# Substitutions in an antibody Fv directed at the toxin HicA

The target was HicA from the Parcubacteria group, a member of a family of toxins found in bacterial toxin–antitoxin systems. Its site was a largely basic surface formed by strands, a helix and a loop.

Target sequence, possibly a single domain: MPKKLSNWVFRDVVGFLKAHGFGLHRVRGSEHFYKGVYGGEQRLVSVPFHGSKPIKPGTIKSIIVQSGIPETEWRADK

Starting Fv: VH: QITLKESGPTLVKPTQTLTLTCTFSGFSLSTINMSVSWIRQPPGKALEWLASIFSDDEKDYNPSLKSRLTVTKDTSKNQVVLTMTNMDPVDTATYYCARGFVGIIDYWGQGTLVTVSS VL: DIQMTQSPSSLSTSVGDRVTITCRASQDISFFLAWYQQKPGKAPKLLIYDADKLQSGVASRFSGSGSGTDFTFTISSLQPEDVATYFCQQSSSSSLTFGQGTKLEIK

Computed backbone of the complex, before any changes:
């Protein structure tokens, strides 16, 4: 489903992370922690879960940074 | 090939401490995104999650039972140990350990019935 | 804590019939729902994970659907070996919770 990053919901983010070899590591409160290896480094990505609403742009940017996956790859998947 | 087995006492008196050991094979708790959980089932009732221990040694406990529970692991022995204090007849249940991988509980032990009675 | 309510609590039907069991979460759990089968005296067996994904080695007559708060488990054509209790389970929070179960019997 083509979506702009500004419209991504929790499931879209998780789907992208899983497609890049990340898996759910642990849940703490509303934070879902995904762990994987990208660029030869282990990465830990905190994805907040607040229901089915789109994830805020600032949170999307933080997720991208934590993942180590270039923003261009995230945007190409939409 | 993945197996888990619970061991420990089958009869415990009220106020005593229960210690159960989960011995598993076919996977390592050192693997990224791996975990082991303890879950119990009173006879004829719903499953109740007790505790989880993760590959990075983080632990989560059922909030209603947290003061009574301790979970530890020995990765070299492929074992996880649950300790539950101040046992009561309402704690009579079958106790299971189960593997979690990438957030999915996919393999369960056969379970052990623990009866709490005087 | 997130309460999981299953319906019905018991169901009696015939071999070959379509079986539908529902599970409702007290809050939005997205797709973080699993379905288990438990036969008397045995441990639960995972059938469905992530709401709609079939576990390896599980027969294709089993399926799941839904997201958010309302979830459905279906057996397309009931077989004699499907007599069991079925549970849903959520994992959207660190405190895992299970539905109370649906006991499935054959008439």
């Amino acid at each position: 489903m083509p979506k702009k990053l500004s419209n991504w919901v929790f499931r879209d983010v998780v789907g992208f992370l899983k497609a890049h070899g990340f898996g759910l590591h642990r849940v703490r409160g509303s934070e879902h922690f995904y762990k994987g290896v990208y660029g030869g480094e282990q990465r830990l990505v905190s994805v907040p879960f607040h229901g089915s609403k789109p994830i805020k742009p600032g949170t999307i940017k933080s997720i991208i940074v934590q993942s180590g996956i270039p923003e261009t790859e995230w945007r190409a998947d939409k | 090939q993945i197996t888990l087995k619970e061991s420990g006492p089958t009869l415990v008196k009220p106020t005593q401490t229960l210690t159960l050991t989960c011995t598993f094979s076919g996977f390592s708790l050192s693997t990224i995104n791996m975990s082991v959980s303890w879950i119990r089932q009173p006879p004829g009732k719903a499953l109740e999650w007790l505790a989880s221990i993760f590959s990075d040694d983080e632990k989560d406990y059922n909030p209603s039972l947290k003061s009574r529970l301790t979970v530890t692991k020995d990765t070299s022995k492929n074992q996880v140990v649950l300790t539950m204090t101040n046992m009561d007849p309402v704690d009579t249940a079958t106790y299971y350990c189960a593997r979690g991988f990438v957030g999915i509980i996919d393999y369960w032990g056969q379970g052990t019935l623990v009866t709490v009675s005087s | 804590d997130i309460q999981m309510t299953q319906s019905p609590s018991s169901l009696s039907t015939s071999v070959g019939d379509r079986v539908t069991i529902t599970c409702r979460a007290s809050q939005d759990i997205s797709f973080f729902l699993a379905w288990y089968q438990q036969k008397p005296g045995k441990a639960p067996k995972l059938l469905i994970y992530d709401a709609d994904k079939l576990q390896s080695g599980v027969a294709s007559r089993f399926s799941g659907s839904g997201s958010g708060t309302d979830f459905t488990f279906t057996i397309s054509s009931l077989q004699p070996e499907d007599v069991a209790t079925y549970f849903c389970q959520q994992s959207s929070s660190s405190s895992l919770t299970f539905g109370q179960g649906t006991k499935l019997e054959i008439k």

Numbering is sequential along each chain. All structures were computer models, and all effects on binding were predicted from them, not measured.

The target's strands presented Gly23 through Arg28, along with His32 and Lys35, and were met mainly by the heavy chain. The light chain faced target His32, the helix bearing Phe10, Arg11 and Lys18, and the loop bearing Phe49.

## Round 1: heavy Asn33Val

Following heavy Asn33Val, the Fv was predicted to bind far less tightly than the starting design. In CDR-H1, asparagine had hydrogen-bonded to target His25 and the backbone of Gly23 and Lys35. The variant could not be placed reliably, but valine's lack of a polar group offered a likely explanation.

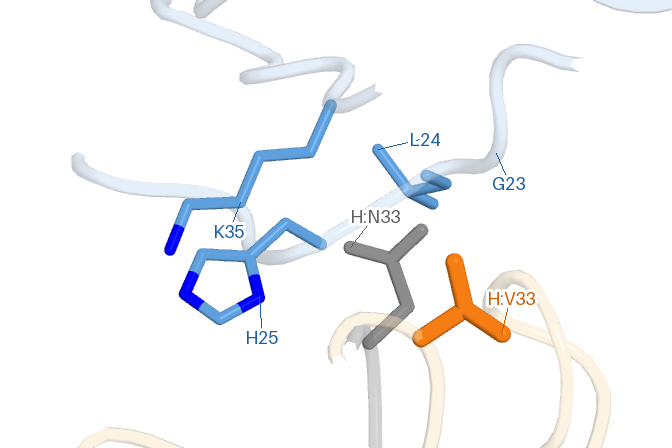
Heavy Asn33Val beside target Gly23, Leu24, His25 and Lys35, with the old side chain gray, the new one orange and the target blue. The close-ups each come from a single predicted structure, whose polar contacts are dashed; the text goes by what most predictions agree on, which may be fewer bonds.

## Round 2: heavy Asn33Gln/Phe54Leu/Gly103Ala

Predicted affinity after heavy Asn33Gln/Phe54Leu/Gly103Ala stood far below that of the current lead, still the starting design. No dependable pose emerged. Glutamine may have overreached asparagine's partners, while leucine removed a ring that had rested on target His25 and Arg26. Heavy Gly103 had only grazed target Leu24. The effects could not be separated.

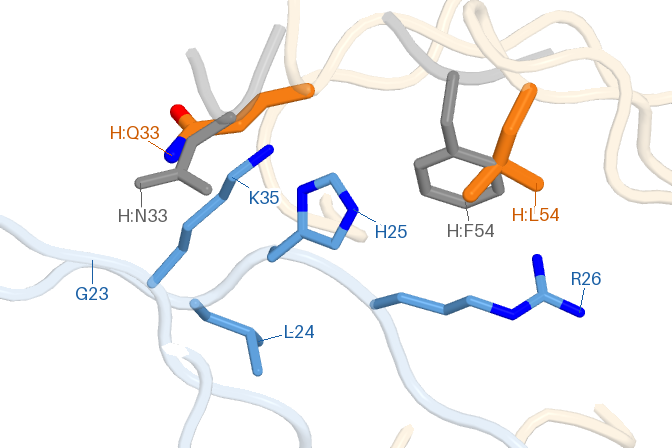
Heavy Asn33Gln/Phe54Leu near target Gly23, His25, Arg26 and Lys35.

## Round 3: heavy Ser55Ala and light Asp52Glu/Ser92Glu

Incorporating heavy Ser55Ala and light Asp52Glu/Ser92Glu was expected to reduce affinity sharply. Of these residues, only light Ser92 had made a firm contact, a hydrogen bond from its backbone to target His32. A long, charged side chain might have disturbed it, although the variant's pose was uncertain and no substitution was isolated.

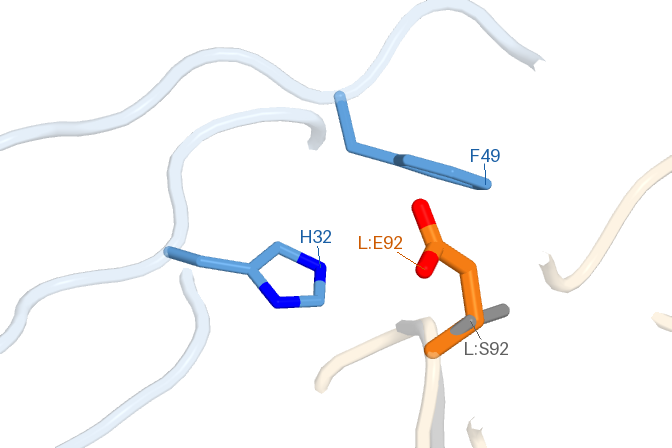
Light Ser92Glu laid onto the earlier pose, near target His32 and Phe49.

## Round 4: heavy Glu58Asp

The heavy Glu58Asp variant, set against the current lead, was modelled as a roughly equivalent binder. The shorter CDR-H2 acid kept its salt bridge to target Arg26 and added one to Arg28, but heavy Lys59 lost its backbone hydrogen bond to Arg26. Gain and loss plausibly cancelled, and the substitution was not kept.

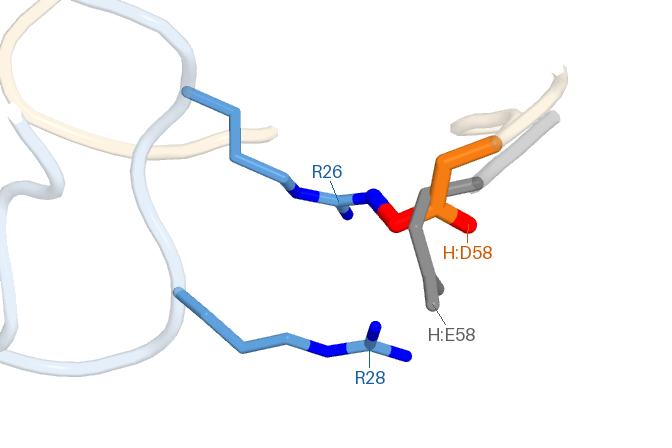
Heavy Glu58Asp with target Arg26 and Arg28.

## Round 5: heavy Asn33His/Asp56Tyr and light Ser30Met

For heavy Asn33His/Asp56Tyr with light Ser30Met, computed binding was much weaker. Both heavy residues had hydrogen-bonded to target His25, and light Ser30 had lain against target Phe49. The new rings may have crowded the His25 region, but no reliable structure was available to show this.

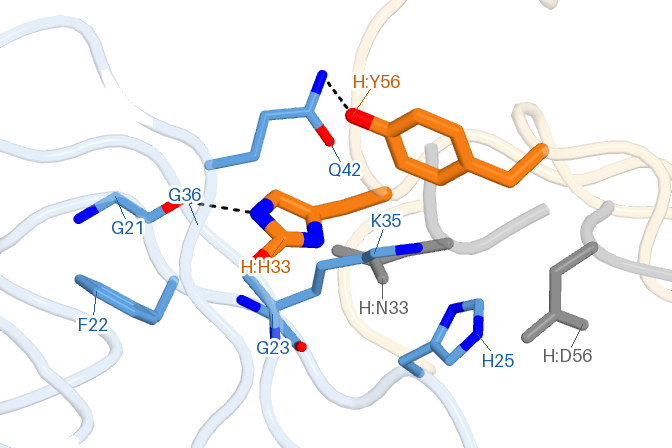
Heavy Asn33His/Asp56Tyr around target Gly23, His25 and Lys35.

## Round 6: heavy Asp60Lys

Following heavy Asp60Lys, the Fv was predicted to bind less tightly. Aspartate had formed a salt bridge with target Arg26. The new pose was unresolved, but reversing the charge probably replaced attraction with repulsion.

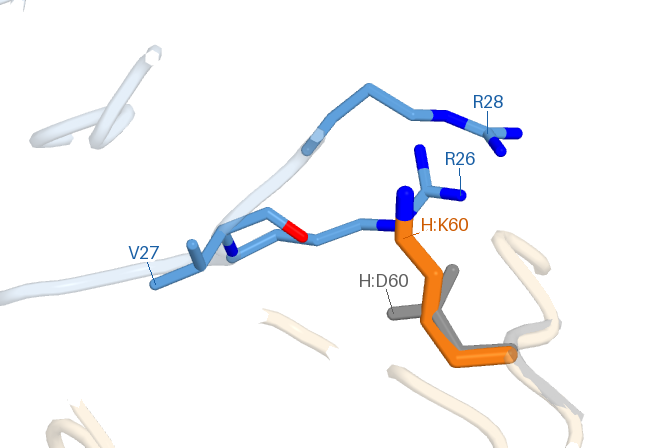
Heavy Asp60Lys laid onto the earlier pose, near target Arg26, Val27 and Arg28.

## Round 7: heavy Phe54Trp and light Ile29Val/Ser94Asn

Modelled affinity after heavy Phe54Trp and light Ile29Val/Ser94Asn stood far below the current lead's. Both light residues had been marginal to the interface, whereas heavy Phe54 had pressed against target His25 and Arg26. Tryptophan's bulk was therefore a suspect, though the combined change and uncertain pose prevented attribution.

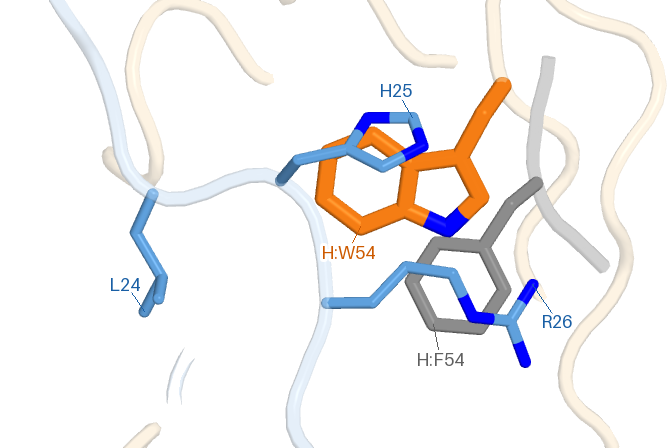
Heavy Phe54Trp beside target Leu24, His25 and Arg26.

## Round 8: heavy Asp56Asn

Incorporating heavy Asp56Asn was predicted to reduce affinity greatly. Aspartate had hydrogen-bonded to target His25, and the variant had no trustworthy pose. Because asparagine is similar in size but neutral, the result suggested that charge mattered on this basic surface.

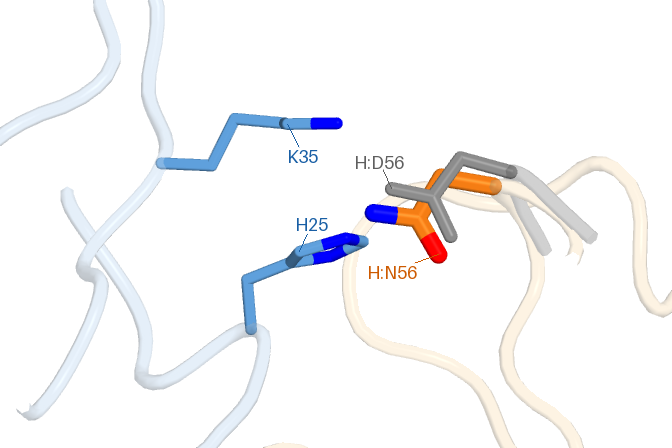
Heavy Asp56Asn laid onto the earlier pose, near target His25 and Lys35.

## Round 9: heavy Phe54Trp/Glu58Leu and light Ser93Glu

The variant with heavy Phe54Trp/Glu58Leu and light Ser93Glu was modelled as a far weaker binder than the current lead. Its placement was unclear. Leucine could not preserve the salt bridge to target Arg26, tryptophan added bulk nearby, and glutamate introduced charge where serine had brushed target Val27 and Gly29. Any of these could have contributed.

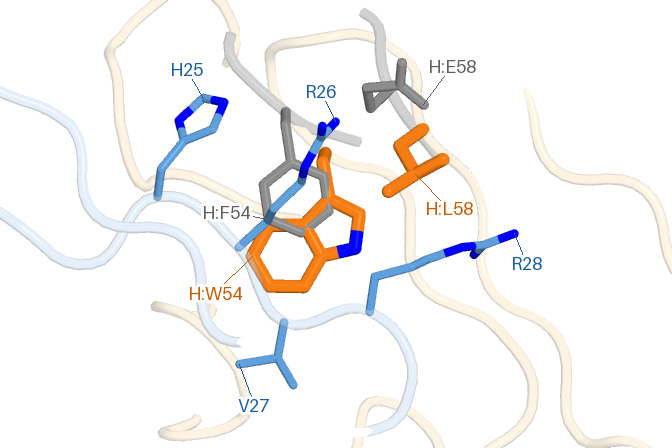
Heavy Phe54Trp/Glu58Leu along target His25 through Arg28.

## Round 10: heavy Ile32Tyr

For heavy Ile32Tyr, computed binding was much weaker. In CDR-H1, isoleucine had nestled against target Lys35, Gly36 and Gln42. The larger ring may not have fitted in this design, but without a dependable pose the cause remained open.

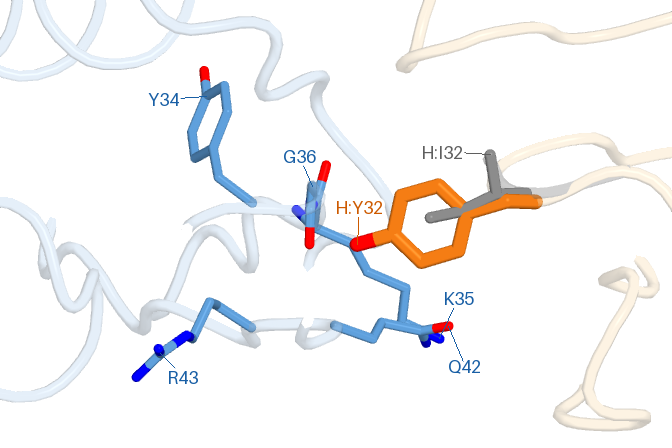
Heavy Ile32Tyr laid onto the earlier pose, near target Lys35, Gly36 and Gln42.

## Round 11: heavy Val102Asp

Following heavy Val102Asp, the Fv was predicted to bind more tightly, and it became the current lead. This CDR-H3 position lay against target Gly23 both before and after, so the contacts did not explain the gain. An added negative charge may have complemented the basic site.

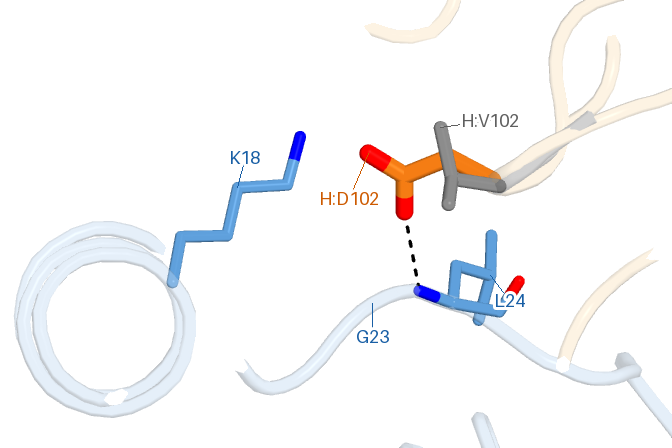
Heavy Val102Asp with target Lys18, Gly23 and Leu24.

## Round 12: heavy Asn33Ser

Predicted affinity after heavy Asn33Ser stood below that of the new lead. Serine hydrogen-bonded to the target backbone at Leu24, giving up asparagine's bonds at Gly23 and Lys35. Other losses included a salt bridge between heavy Asp56 and target Lys35. New light-chain packing on target Phe49 apparently failed to compensate.

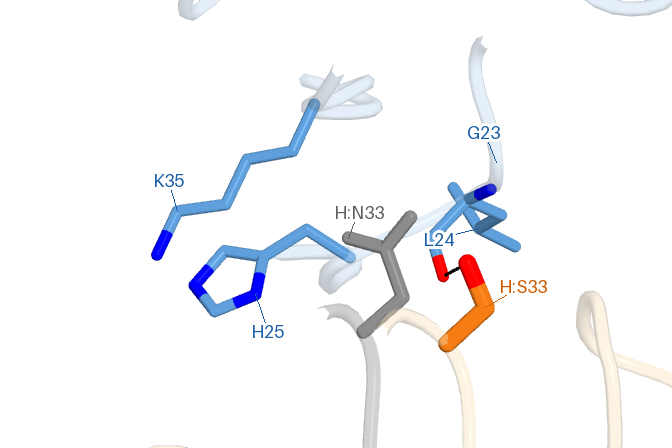
Heavy Asn33Ser beside target Gly23, Leu24, His25 and Lys35.

## Round 13: heavy Glu58Asp

Incorporating heavy Glu58Asp into this lead was expected to leave affinity about the same. Aspartate again bridged target Arg26 and Arg28. This was seemingly offset as heavy Lys59 lost its bond to target Arg26 and heavy Asp56 its bridge to target Lys35. The lead was unchanged.

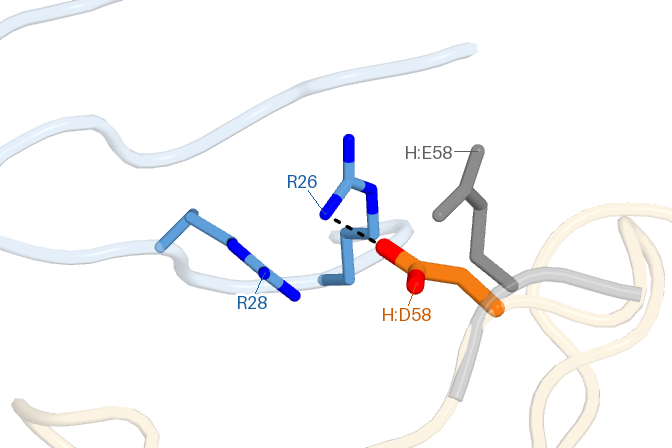
Heavy Glu58Asp facing target Arg26 and Arg28.

## Round 14: heavy Ile32Tyr

The heavy Ile32Tyr variant, set against the current lead, was modelled as a stronger binder and was carried forward. Tyrosine lay across target Gly23, His25 and Lys35, hydrogen-bonding to the Gly23 backbone and, through its own backbone, to His25. Heavy Asn33 surrendered its contacts with target Gly23 and Leu24. Meanwhile heavy Asp56 gained a salt bridge to target Arg26, and light Asp28 and Phe32 reached target Ser52 and Phe49, respectively.

The same substitution had fared very poorly in round 10. Only heavy Asp102 distinguished the two backgrounds, so tyrosine's predicted benefit depended on it, perhaps through a shift in how the Fv sat.

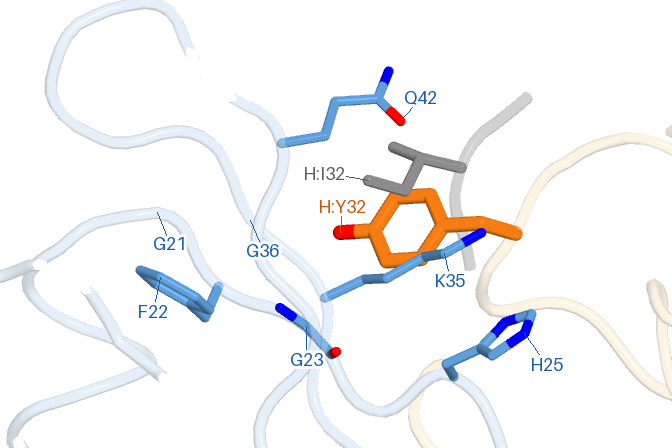
Heavy Ile32Tyr among target Gly23, His25, Lys35, Gly36 and Gln42.

## Round 15: light Ser92Asp

For light Ser92Asp, computed binding was far weaker. The CDR-L3 serine had touched target Phe49 while its backbone bonded to target His32. No clear pose resulted, but shielding a carboxylate from water beside that aromatic surface was probably costly.

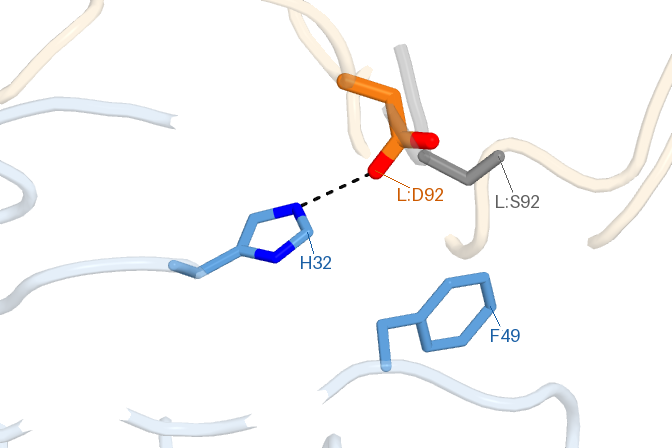
Light Ser92Asp with target His32 and Phe49.

## Round 16: heavy Asp102Ile

Following heavy Asp102Ile, the Fv was predicted to bind much less tightly. In the current lead, aspartate hydrogen-bonded to the backbone of target Leu24, which an isoleucine side chain could not do. Although the pose was uncertain, the result agreed with the earlier preference for aspartate over valine.

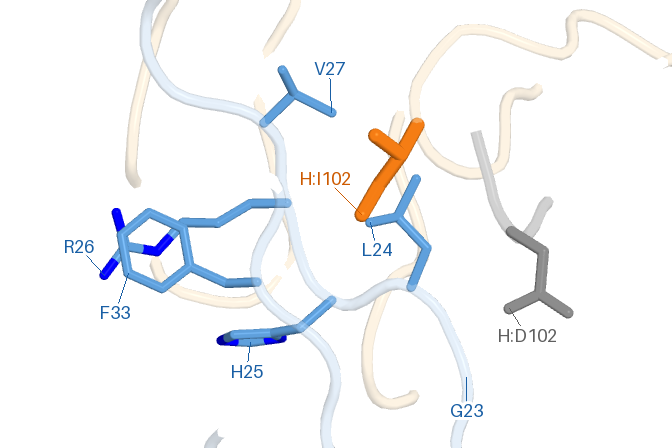
Heavy Asp102Ile laid onto the earlier pose, near target Gly23, Leu24 and His25.

## Round 17: light Ser92Tyr

Modelled affinity after light Ser92Tyr stood far below the current lead's. The variant could not be positioned with confidence. Tyrosine is uncharged, so the loss suggested that space beside target His32 and Phe49 was also limited.

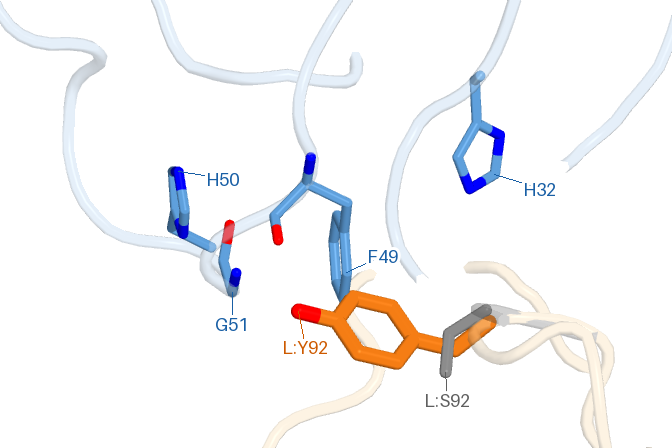
Light Ser92Tyr laid onto the earlier pose, near target His32, Phe49, His50 and Gly51.

## Round 18: heavy Tyr32Phe/Glu58Asp and light Ser92Val

Incorporating heavy Tyr32Phe/Glu58Asp and light Ser92Val was predicted to boost affinity, and all three were kept. Phenylalanine lost the hydrogen bond to target Gly23 but retained the ring's packing and the backbone bond to His25, suggesting that the hydroxyl was dispensable. Aspartate formed salt bridges with target Arg26 and Arg28, where glutamate had by then merely rested against Arg26. Compact, neutral valine preserved serine's contacts with target His32 and Phe49.

Heavy Asp56 lost its packing on target His25, and light Ser94 lost contact with target Val27 and Gly29. No single substitution could be credited with the net gain.

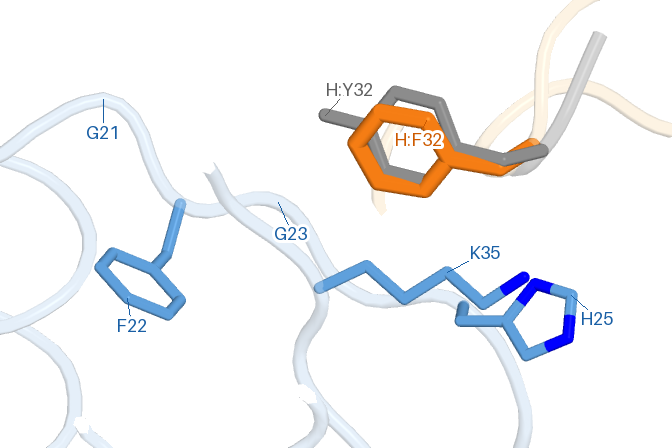
Heavy Tyr32Phe beside target Gly23, His25 and Lys35.

## The resulting design

The round 18 variant was the best overall and was predicted to bind far more tightly than the start. It carried heavy Ile32Phe/Glu58Asp/Val102Asp and light Ser92Val.

Final Fv: VH: QITLKESGPTLVKPTQTLTLTCTFSGFSLSTFNMSVSWIRQPPGKALEWLASIFSDDDKDYNPSLKSRLTVTKDTSKNQVVLTMTNMDPVDTATYYCARGFDGIIDYWGQGTLVTVSS VL: DIQMTQSPSSLSTSVGDRVTITCRASQDISFFLAWYQQKPGKAPKLLIYDADKLQSGVASRFSGSGSGTDFTFTISSLQPEDVATYFCQQSVSSSLTFGQGTKLEIK

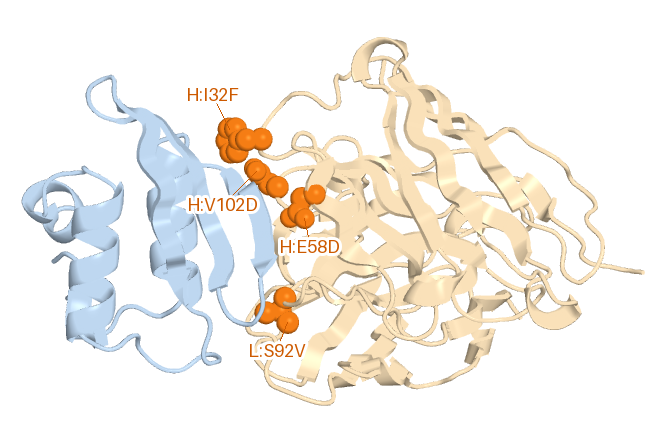
The final complex, with the target pale blue, the binder pale orange and the side chains that differ from the start as orange spheres.

## What HicA wants from a binder

The predictions favored acids facing the basic surface. Heavy Asp56, Asp58 and Asp60 paired with target Arg26 or Arg28, and light Asp50 and Asp52 with target Lys18 and Arg11, respectively. Either acid served at heavy position 58. At heavy position 102, aspartate bonded to the target's Leu24 backbone and was preferred to valine or isoleucine.

They also favored an aromatic ring at heavy position 32, over target Gly23, His25 and Lys35, provided heavy Asp102 was present. Light position 92 suited a small, uncharged residue beside target His32 and Phe49. Heavy Phe54 and light Phe31 and Phe32 supplied further packing, though none was tested alone.

The predictions argued against neutralizing heavy Asp56, reversing the charge of heavy Asp60, or placing an acid or a large ring at light position 92. Every variant replacing heavy Asn33 also fared worse, although all were tried before the neighbouring ring took over some of its contacts.